Interviewer: The starting design is a nanobody against a DsrE family protein.

Target: MKIGIIIETKEYEKAWNAFRFAVTAKKQNHEVKVFLMGEAVECEGLTHEKYNVDEQLKSFVAIGGEILACGTCLKSRQLNETDACPISTMIDCVNLVVWADKTVTF

Nanobody: QVQLVESGGGVVQPGRSLRLSCAASGFTADLFIEGWYRQAPGKQRELVASILNSSGYTNYADSVKGRFTISRDNSKNTMYLQMNSLKPEDTAVYYCARVARLLRGRPGEYDYWGQGTQVTVSS

The two are predicted to dock like this:
């Protein structure tokens, strides 16, 4: 099954569960793509003793998971991104939804 | 100053084994993904295997599954690639690499690479 996951939050427990869901789905041999928008683009580097978002995010990538991030949301937070057109990032999000059999938003 | 240093390459006959090592120094991150990449003459560099230092989750290229094993000794900050049942098509320069940031930075600015070690499989 093709599962698209949209993550909009950097709140520790919610983001932790979102990536944990992604890891679990990948381990069950589903095709999984994650798209980060809004504050969720800040998830890399978020550590917590109980809800270690960074570890779950890296676990997903380490088992072959694909993560896309909204370029506009990165730029508005003064995070590094390419100078590519921000609207192409939303095109990637729409393409993820069209690609997926199921879409889940966290 | 960050460094990745490969060792263990050489010339071997088909069917034999080699073990590559990648010693890391100067890094401060507690959580990272490391991997082995290879590049044959005239080919693009390809992922061979990767590992997450905390959980030990791994990913392998289809061409090496069942023959190669990636592992890590966190106490020595050293990653290994055990290469069994070597074939002539495994001939390449092997690089270790560490991904510093997944979601930020320009292409290539946050990736760290070793100098590479040659592996040659021939009779």
């Amino acid at each position: 099954m093709k599962i698209g996951i949209i993550i909009e939050t950097k709140e520790y427990e919610k983001a932790w569960n979102a990536f944990r869901f992604a890891v679990t789905a990948k381990k069950q041999n589903h095709e999984v793509k994650v798209f980060l928008m809004g504050e969720a683009v800040e998830c890399e580097g978020l550590t917590h003793e109980k809800y270690n978002v960074d570890e779950q995010l890296k676990s997903f990538v380490a088992i072959g998971g694909e993560i896309l991030a909204c370029g506009t949301c990165l730029k508005s937070r003064q995070l590094n991104e390419t100078d590519a057109c921000p609207i192409s990032t939303m095109i990637d999000c729409v393409n993820l939804v069209v690609w997926a059999d199921k879409t889940v938003t966290f | 100053q960050v460094q990745l240093v490969e060792s263990g390459g050489g010339v071997v006959q088909p069917g034999r084994s080699l073990r590559l090592s990648c010693a890391a120094s100067g890094f401060t991150a507690d959580l990272f993904i490391e991997g082995w990449y290879r590049q044959a003459p005239g080919k693009q560099r390809e992922l061979v295997a990767s590992i997450l230092n905390s959980s030990g989750y791994t990913n392998y290229a289809d061409s090496v599954k069942g023959r190669f094993t990636i592992s890590r000794d966190n106490s020595k900050n050293t990653m290994y690639l055990q290469m069994n049942s070597l074939k002539p098509e495994d001939t390449a320069v092997y690089y270790c690499a560490r991904v510093a940031r997944l979601l930020r930075g320009r292409p290539g600015e946050y990736d760290y690479w070793g100098q590479g070690t040659q592996v040659t499989v021939s009779s």

How does it sit?

Designer: Every structure and outcome here is computed, not measured. Numbering runs sequentially along each chain, without an antibody scheme. The nanobody's CDR1 and CDR2 loops cover a target helix, with binder Leu31, Ile33, Leu52 and Tyr57 lying along the target's Asp54 to Ile63. In CDR3, binder Leu102 and Leu103 make backbone hydrogen bonds to target Glu44, which sits in a loop.

Interviewer: With that as the template, what comes of arginine in place of Asn59 and serine in place of Gly105?

Designer: The pair is predicted to be harmful. Binder Asn59, in CDR2, rests against target Ile63 and Gly64, while Gly105 in CDR3 grazes target Asn80. The variant cannot be placed reliably, so the cause is unclear.

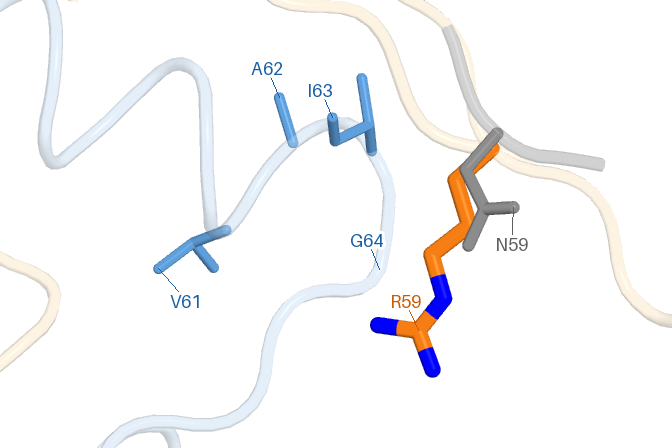
Arginine (orange) in place of Asn59 (gray), with target residues Val61 to Gly64 in blue. Dashes in these pictures mark polar contacts in a single prediction; a bond that most other predictions lack is treated as absent in the text.

Interviewer: And glutamine in place of Ile33, serine in place of Asn59 and phenylalanine in place of Arg101?

Designer: The modelled interface deteriorates sharply, leaving no dependable pose. Binder Ile33 covers target Lys58, Val61 and Ala62, and Arg101 lies against target Glu44. A polar amide may suit that largely nonpolar patch poorly, and phenylalanine removes a positive charge beside an acid, but the three edits cannot be separated.

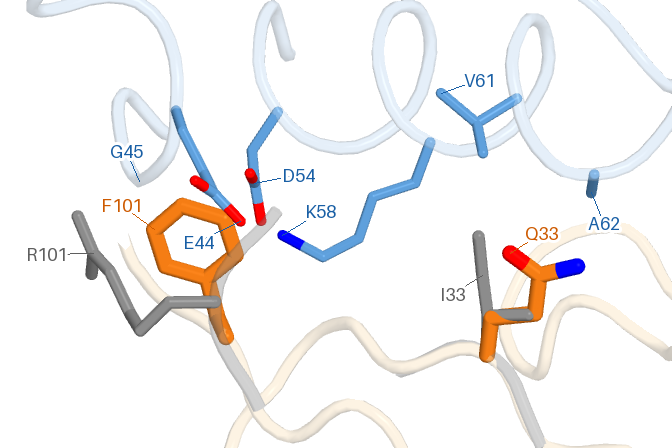
Phenylalanine in place of Arg101 and glutamine in place of Ile33, overlaid on the template's pose near target Glu44, Lys58 and Val61.

Interviewer: What about glutamate in place of Ala100 with valine in place of Leu102?

Designer: This is predicted to be helpful, and it becomes the template. Ala100 only brushes target Glu44, whereas Glu100 makes a backbone hydrogen bond to target Lys58, whose charge may also suit it. The shorter Val102 gives up packing against target Glu44 and Lys58, but keeps the backbone bond and the contact with target Val61. Either edit could carry the gain.

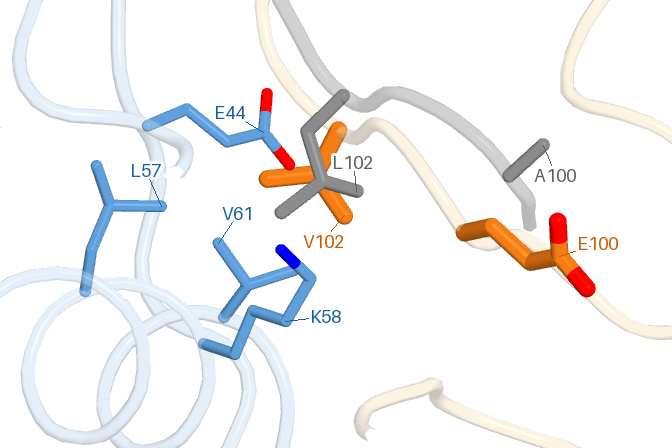
Valine in place of Leu102 and glutamate in place of Ala100, with target Glu44, Lys58 and Val61.

Interviewer: Methionine in place of Ser55 and isoleucine in place of Arg101?

Designer: They are predicted to be very harmful. In this template Arg101 forms a salt bridge with target Glu44, which isoleucine cannot do. Binder Ser55 skims target Glu55 and Ser59, polar neighbours for a methionine. Both are only possible causes, since the new pose is uncertain.

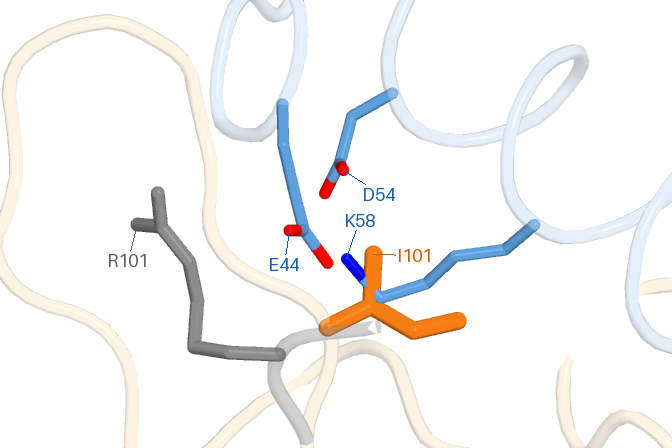
Isoleucine in place of Arg101, overlaid on the template's pose near target Glu44, Asp54 and Lys58.

Interviewer: How about arginine in place of Ser55 and isoleucine in place of Leu103?

Designer: The modelled interface deteriorates badly, with no trustworthy placement. Binder Leu103 reaches Leu36 and Ile67 on the target's strands. Isoleucine is similarly hydrophobic but branches nearer the backbone, so it may fit there less well. The long, charged Arg55 could also contribute.

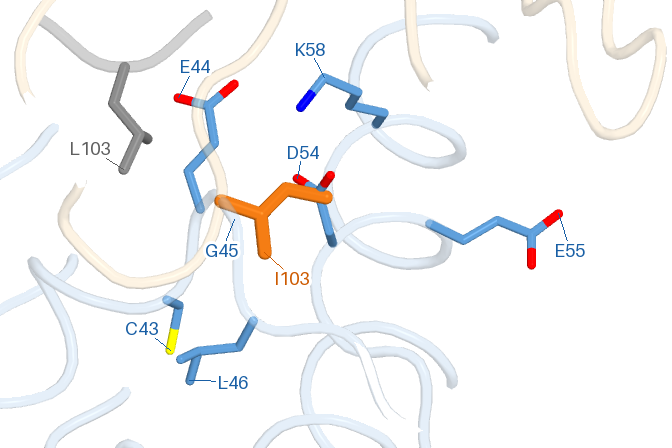
Isoleucine in place of Leu103, overlaid on the template's pose near target Glu44 and Gly45.

Interviewer: Lysine in place of Ser55, tryptophan in place of Tyr57 and arginine in place of Leu103?

Designer: Together they are predicted to be severely harmful, and the new contacts are unresolved. Tryptophan lacks the hydroxyl of binder Tyr57, a residue that hydrogen-bonds to target Lys27. Arginine would bring charge into Leu103's hydrophobic site, plausibly at a cost, and lysine's share is unknown.

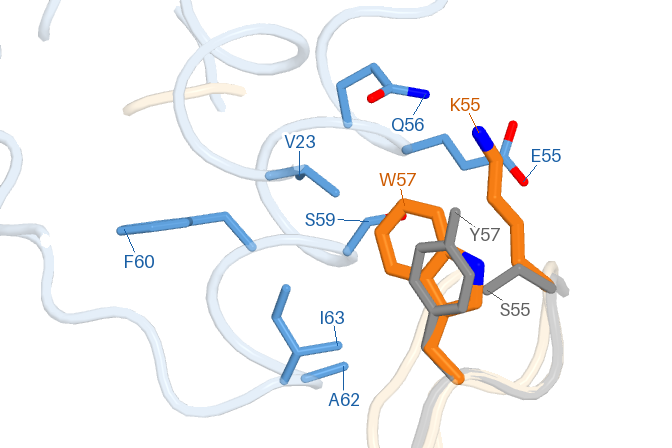
Tryptophan in place of Tyr57 and lysine in place of Ser55, overlaid on the template's pose near target Glu55, Ser59 and Ile63.

Interviewer: What of valine in place of Leu31, valine in place of Asn59 and glycine in place of Arg101?

Designer: The modelled interface deteriorates greatly. Binder Leu31 lies across target Asp54, Glu55 and Lys58, which valine may be too short to cover, and glycine removes the side chain that pairs with target Glu44. Without a firm pose, these remain inferences.

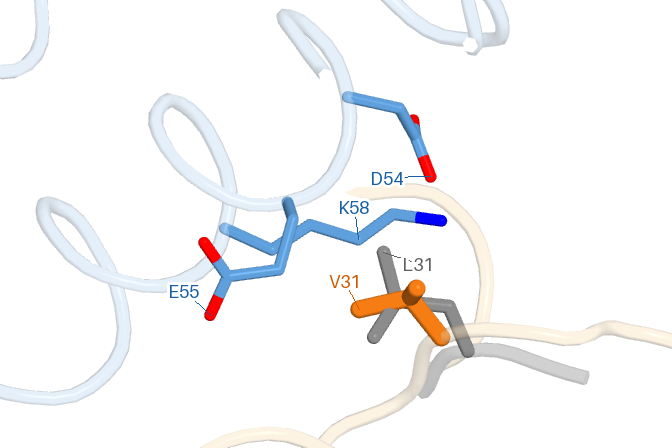
Valine in place of Leu31, with target Asp54, Glu55 and Lys58.

Interviewer: And serine in place of Tyr57 with tyrosine in place of Val102?

Designer: That is predicted to be very harmful, and no clear pose emerges. Serine probably cannot reach target Lys27 and Ile63 as Tyr57 does, while an aromatic ring may crowd the spot where Val102 meets target Val61.

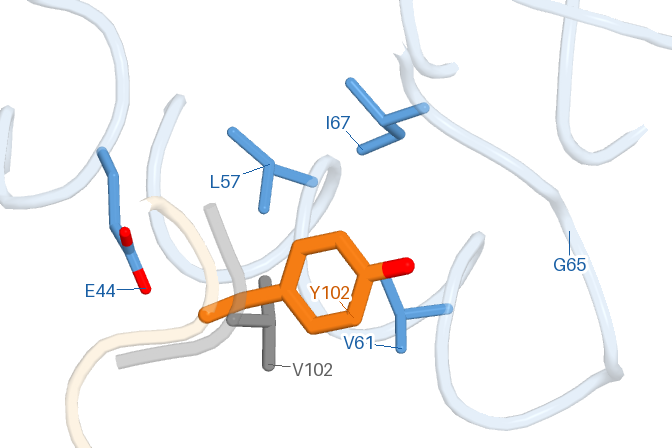
Tyrosine in place of Val102, with target Glu44, Val61 and Ile67.

Interviewer: Asparagine in place of Ser55 and leucine in place of Tyr57?

Designer: The modelled interface improves, and both edits enter the template. Asn55 turns serine's glancing contact into a hydrogen bond with target Ser59, perhaps because its amide reaches farther. Binder Leu57 loses the hydrogen bond to target Lys27 but rests against it, Ser59 and Ile63. Elsewhere, binder Ser50 gains a hydrogen bond to target Ala62's backbone, Val102 a backbone bond to target Thr82, and Leu103 contact with target Cys85, suggesting that the nanobody settles a little differently.

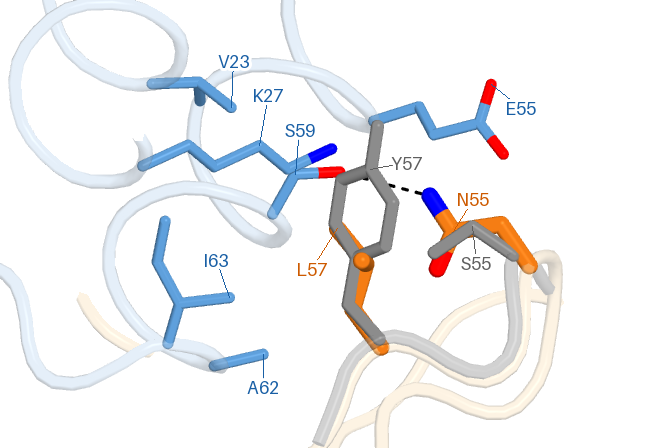
Leucine in place of Tyr57 and asparagine in place of Ser55, with target Lys27, Ser59 and Ile63.

Interviewer: What about glutamine in place of Ser50, methionine in place of Leu52 and lysine in place of Asp111?

Designer: The set is predicted to be helpful and is carried forward. Gln50 hydrogen-bonds to the backbone of target Val61 as well as Ala62. Flexible Met52 keeps leucine's contacts with target Lys58 and Ser59 and adds Glu55 and Ala62. Lys111 has no lasting contact, but removing binder Asp111 may relieve repulsion from target Asp83. Together these apparently outweigh the loss of Arg101's salt bridge and of binder Leu57's contact with target Ser59.

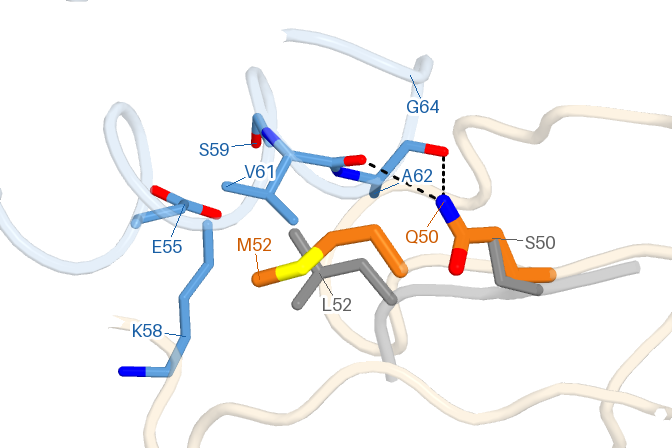
Methionine in place of Leu52 and glutamine in place of Ser50, with target Glu55, Lys58, Val61 and Ala62.

Interviewer: Aspartate in place of Leu31 and isoleucine in place of Leu103?

Designer: The modelled interface deteriorates steeply, and the placement becomes unreliable. Aspartate would put a negative charge beside target Asp54 and Glu55. Isoleucine may disturb Leu103's fit against the target's Leu36, Leu57, Ile67 and Cys85, though again it is not tested alone.

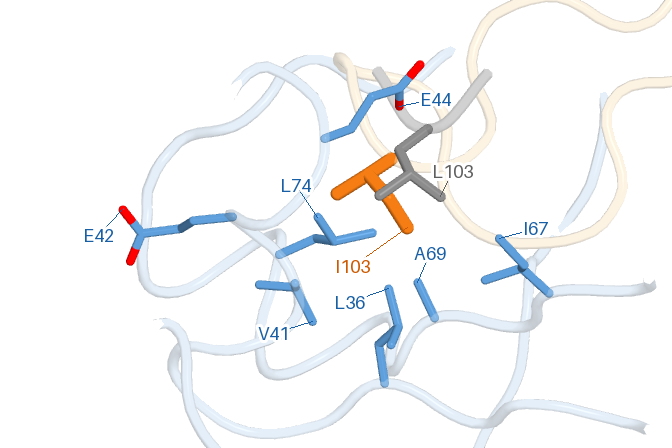
Isoleucine in place of Leu103, with target Leu36, Glu44 and Ile67.

Interviewer: How do serine in place of Gln50 and leucine in place of Val102 fare?

Designer: They are predicted to be harmful. Ser50 keeps the bond to target Ala62 but loses the one to Val61. Leu102 adds packing against target Glu44, Lys58 and Ala84, yet its neighbour Leu103 loses target Ile67. The added contacts seem not to repay those losses.

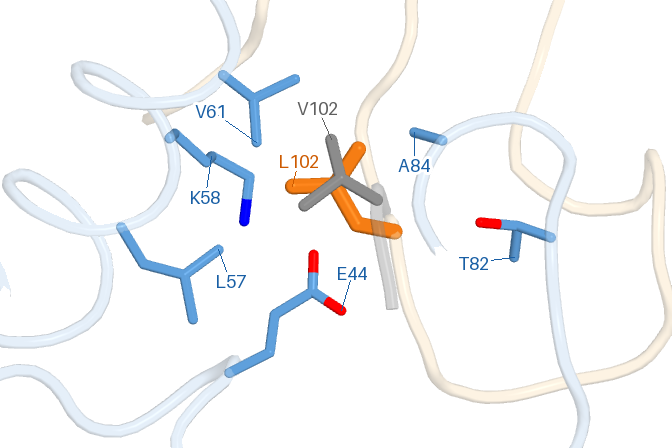
Leucine in place of Val102, with target Glu44, Lys58, Val61 and Ala84.

Interviewer: Phenylalanine in place of Met52 and serine in place of Arg104?

Designer: This variant is predicted to be strongly harmful, and its pose is unsettled. A rigid ring may not follow the target helix as methionine does. Binder Arg104 hydrogen-bonds to target Glu44's backbone and leans on target Leu79, both probably beyond serine's reach.

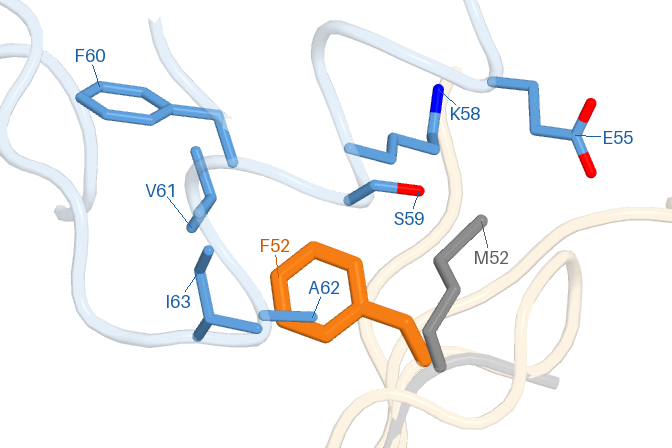
Phenylalanine in place of Met52, overlaid on the template's pose near target Lys58, Ser59 and Ala62.

Interviewer: And tyrosine in place of Met52 with leucine in place of Asn59?

Designer: The modelled interface deteriorates drastically, with no contacts firm enough to read. A ring may again be too bulky against the helix, but the other edit also alters the residue touching target Ile63.

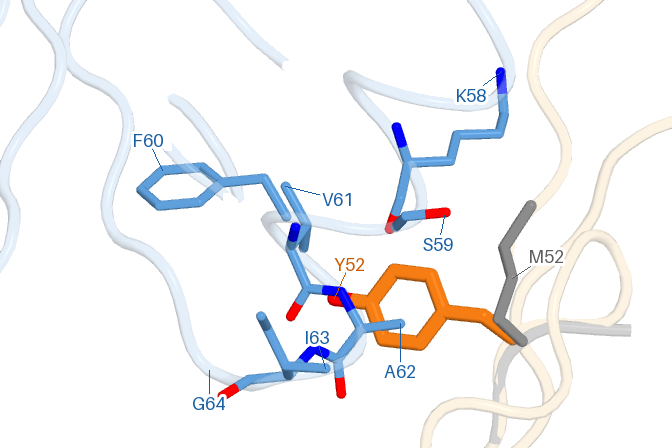
Tyrosine in place of Met52, overlaid on the template's pose near target Lys58, Ala62 and Ile63.

Interviewer: Serine in place of Gln50 and tyrosine in place of Leu57?

Designer: The combination is predicted to be harmful. Tyr57 regains its hydrogen bond to target Lys27 and adds contact with target Val23 and Ser59, but Ser50 again lacks the bond to target Val61. Both returns to Ser50 fare worse, which suggests that glutamine matters, though neither isolates it.

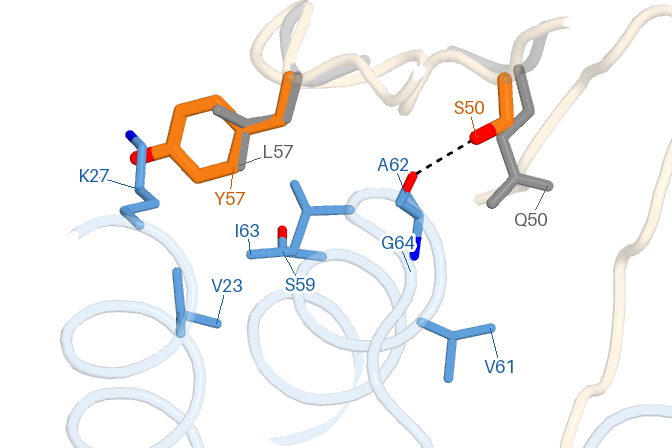
Tyrosine in place of Leu57 and serine in place of Gln50, with target Val23, Lys27, Val61 and Ala62.

Interviewer: What about isoleucine in place of Met52 and arginine in place of Glu100?

Designer: The modelled interface deteriorates severely, and the nanobody's position is uncertain. Branched isoleucine may not match methionine's spread along the helix, and arginine would set a positive charge near target Lys58, Glu100's partner.

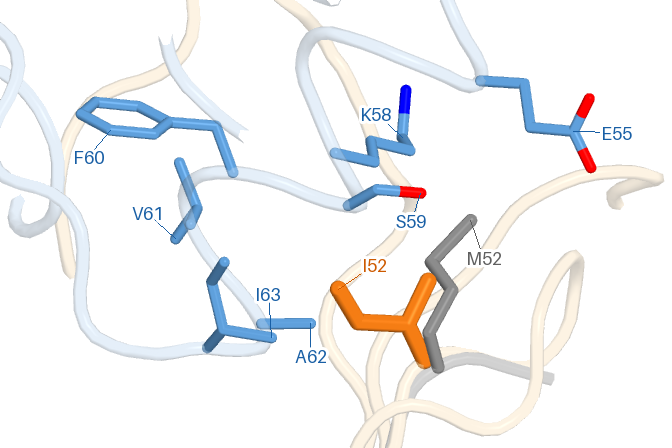
Isoleucine in place of Met52, overlaid on the template's pose near target Glu55, Lys58 and Ala62.

Interviewer: Which design comes out best?

Designer: The template carrying Gln50, Met52, Asn55, Leu57, Glu100, Val102 and Lys111. It is predicted to be far better than the start, and its interface is modelled with confidence.

Its sequence: QVQLVESGGGVVQPGRSLRLSCAASGFTADLFIEGWYRQAPGKQRELVAQIMNSNGLTNYADSVKGRFTISRDNSKNTMYLQMNSLKPEDTAVYYCARVERVLRGRPGEYKYWGQGTQVTVSS

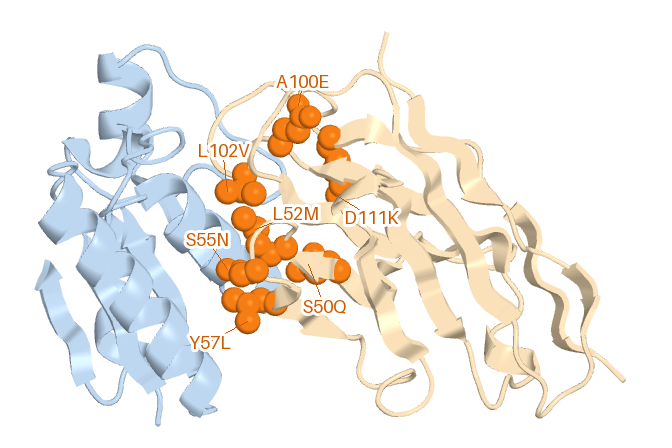
The whole final complex, with the target pale blue, the binder pale orange and side chains that differ from the start as orange spheres.

Interviewer: So what does this target want from a binder?

Designer: Along the target helix, the predictions favor nonaromatic, hydrophobic side chains: binder Leu31, Ile33, Leu57 and a flexible Met52. Around them they favor polar groups that can reach a partner, with binder Gln50 bonding to the backbone of target Val61 and Ala62, Ser54 to target Glu55, and Asn55 to target Ser59. In CDR3 they favor Glu100 near target Lys58, a compact Val102, Leu103 against the target's hydrophobic strand residues, and Arg101 and Arg104 flanking the backbone bonds to target Glu44.

They disfavor rings at binder positions 52 and 102, isoleucine at 52, replacing Leu103 or Asn59, and like charges facing across the interface. Because every variant combines edits, each preference at a single position remains an inference.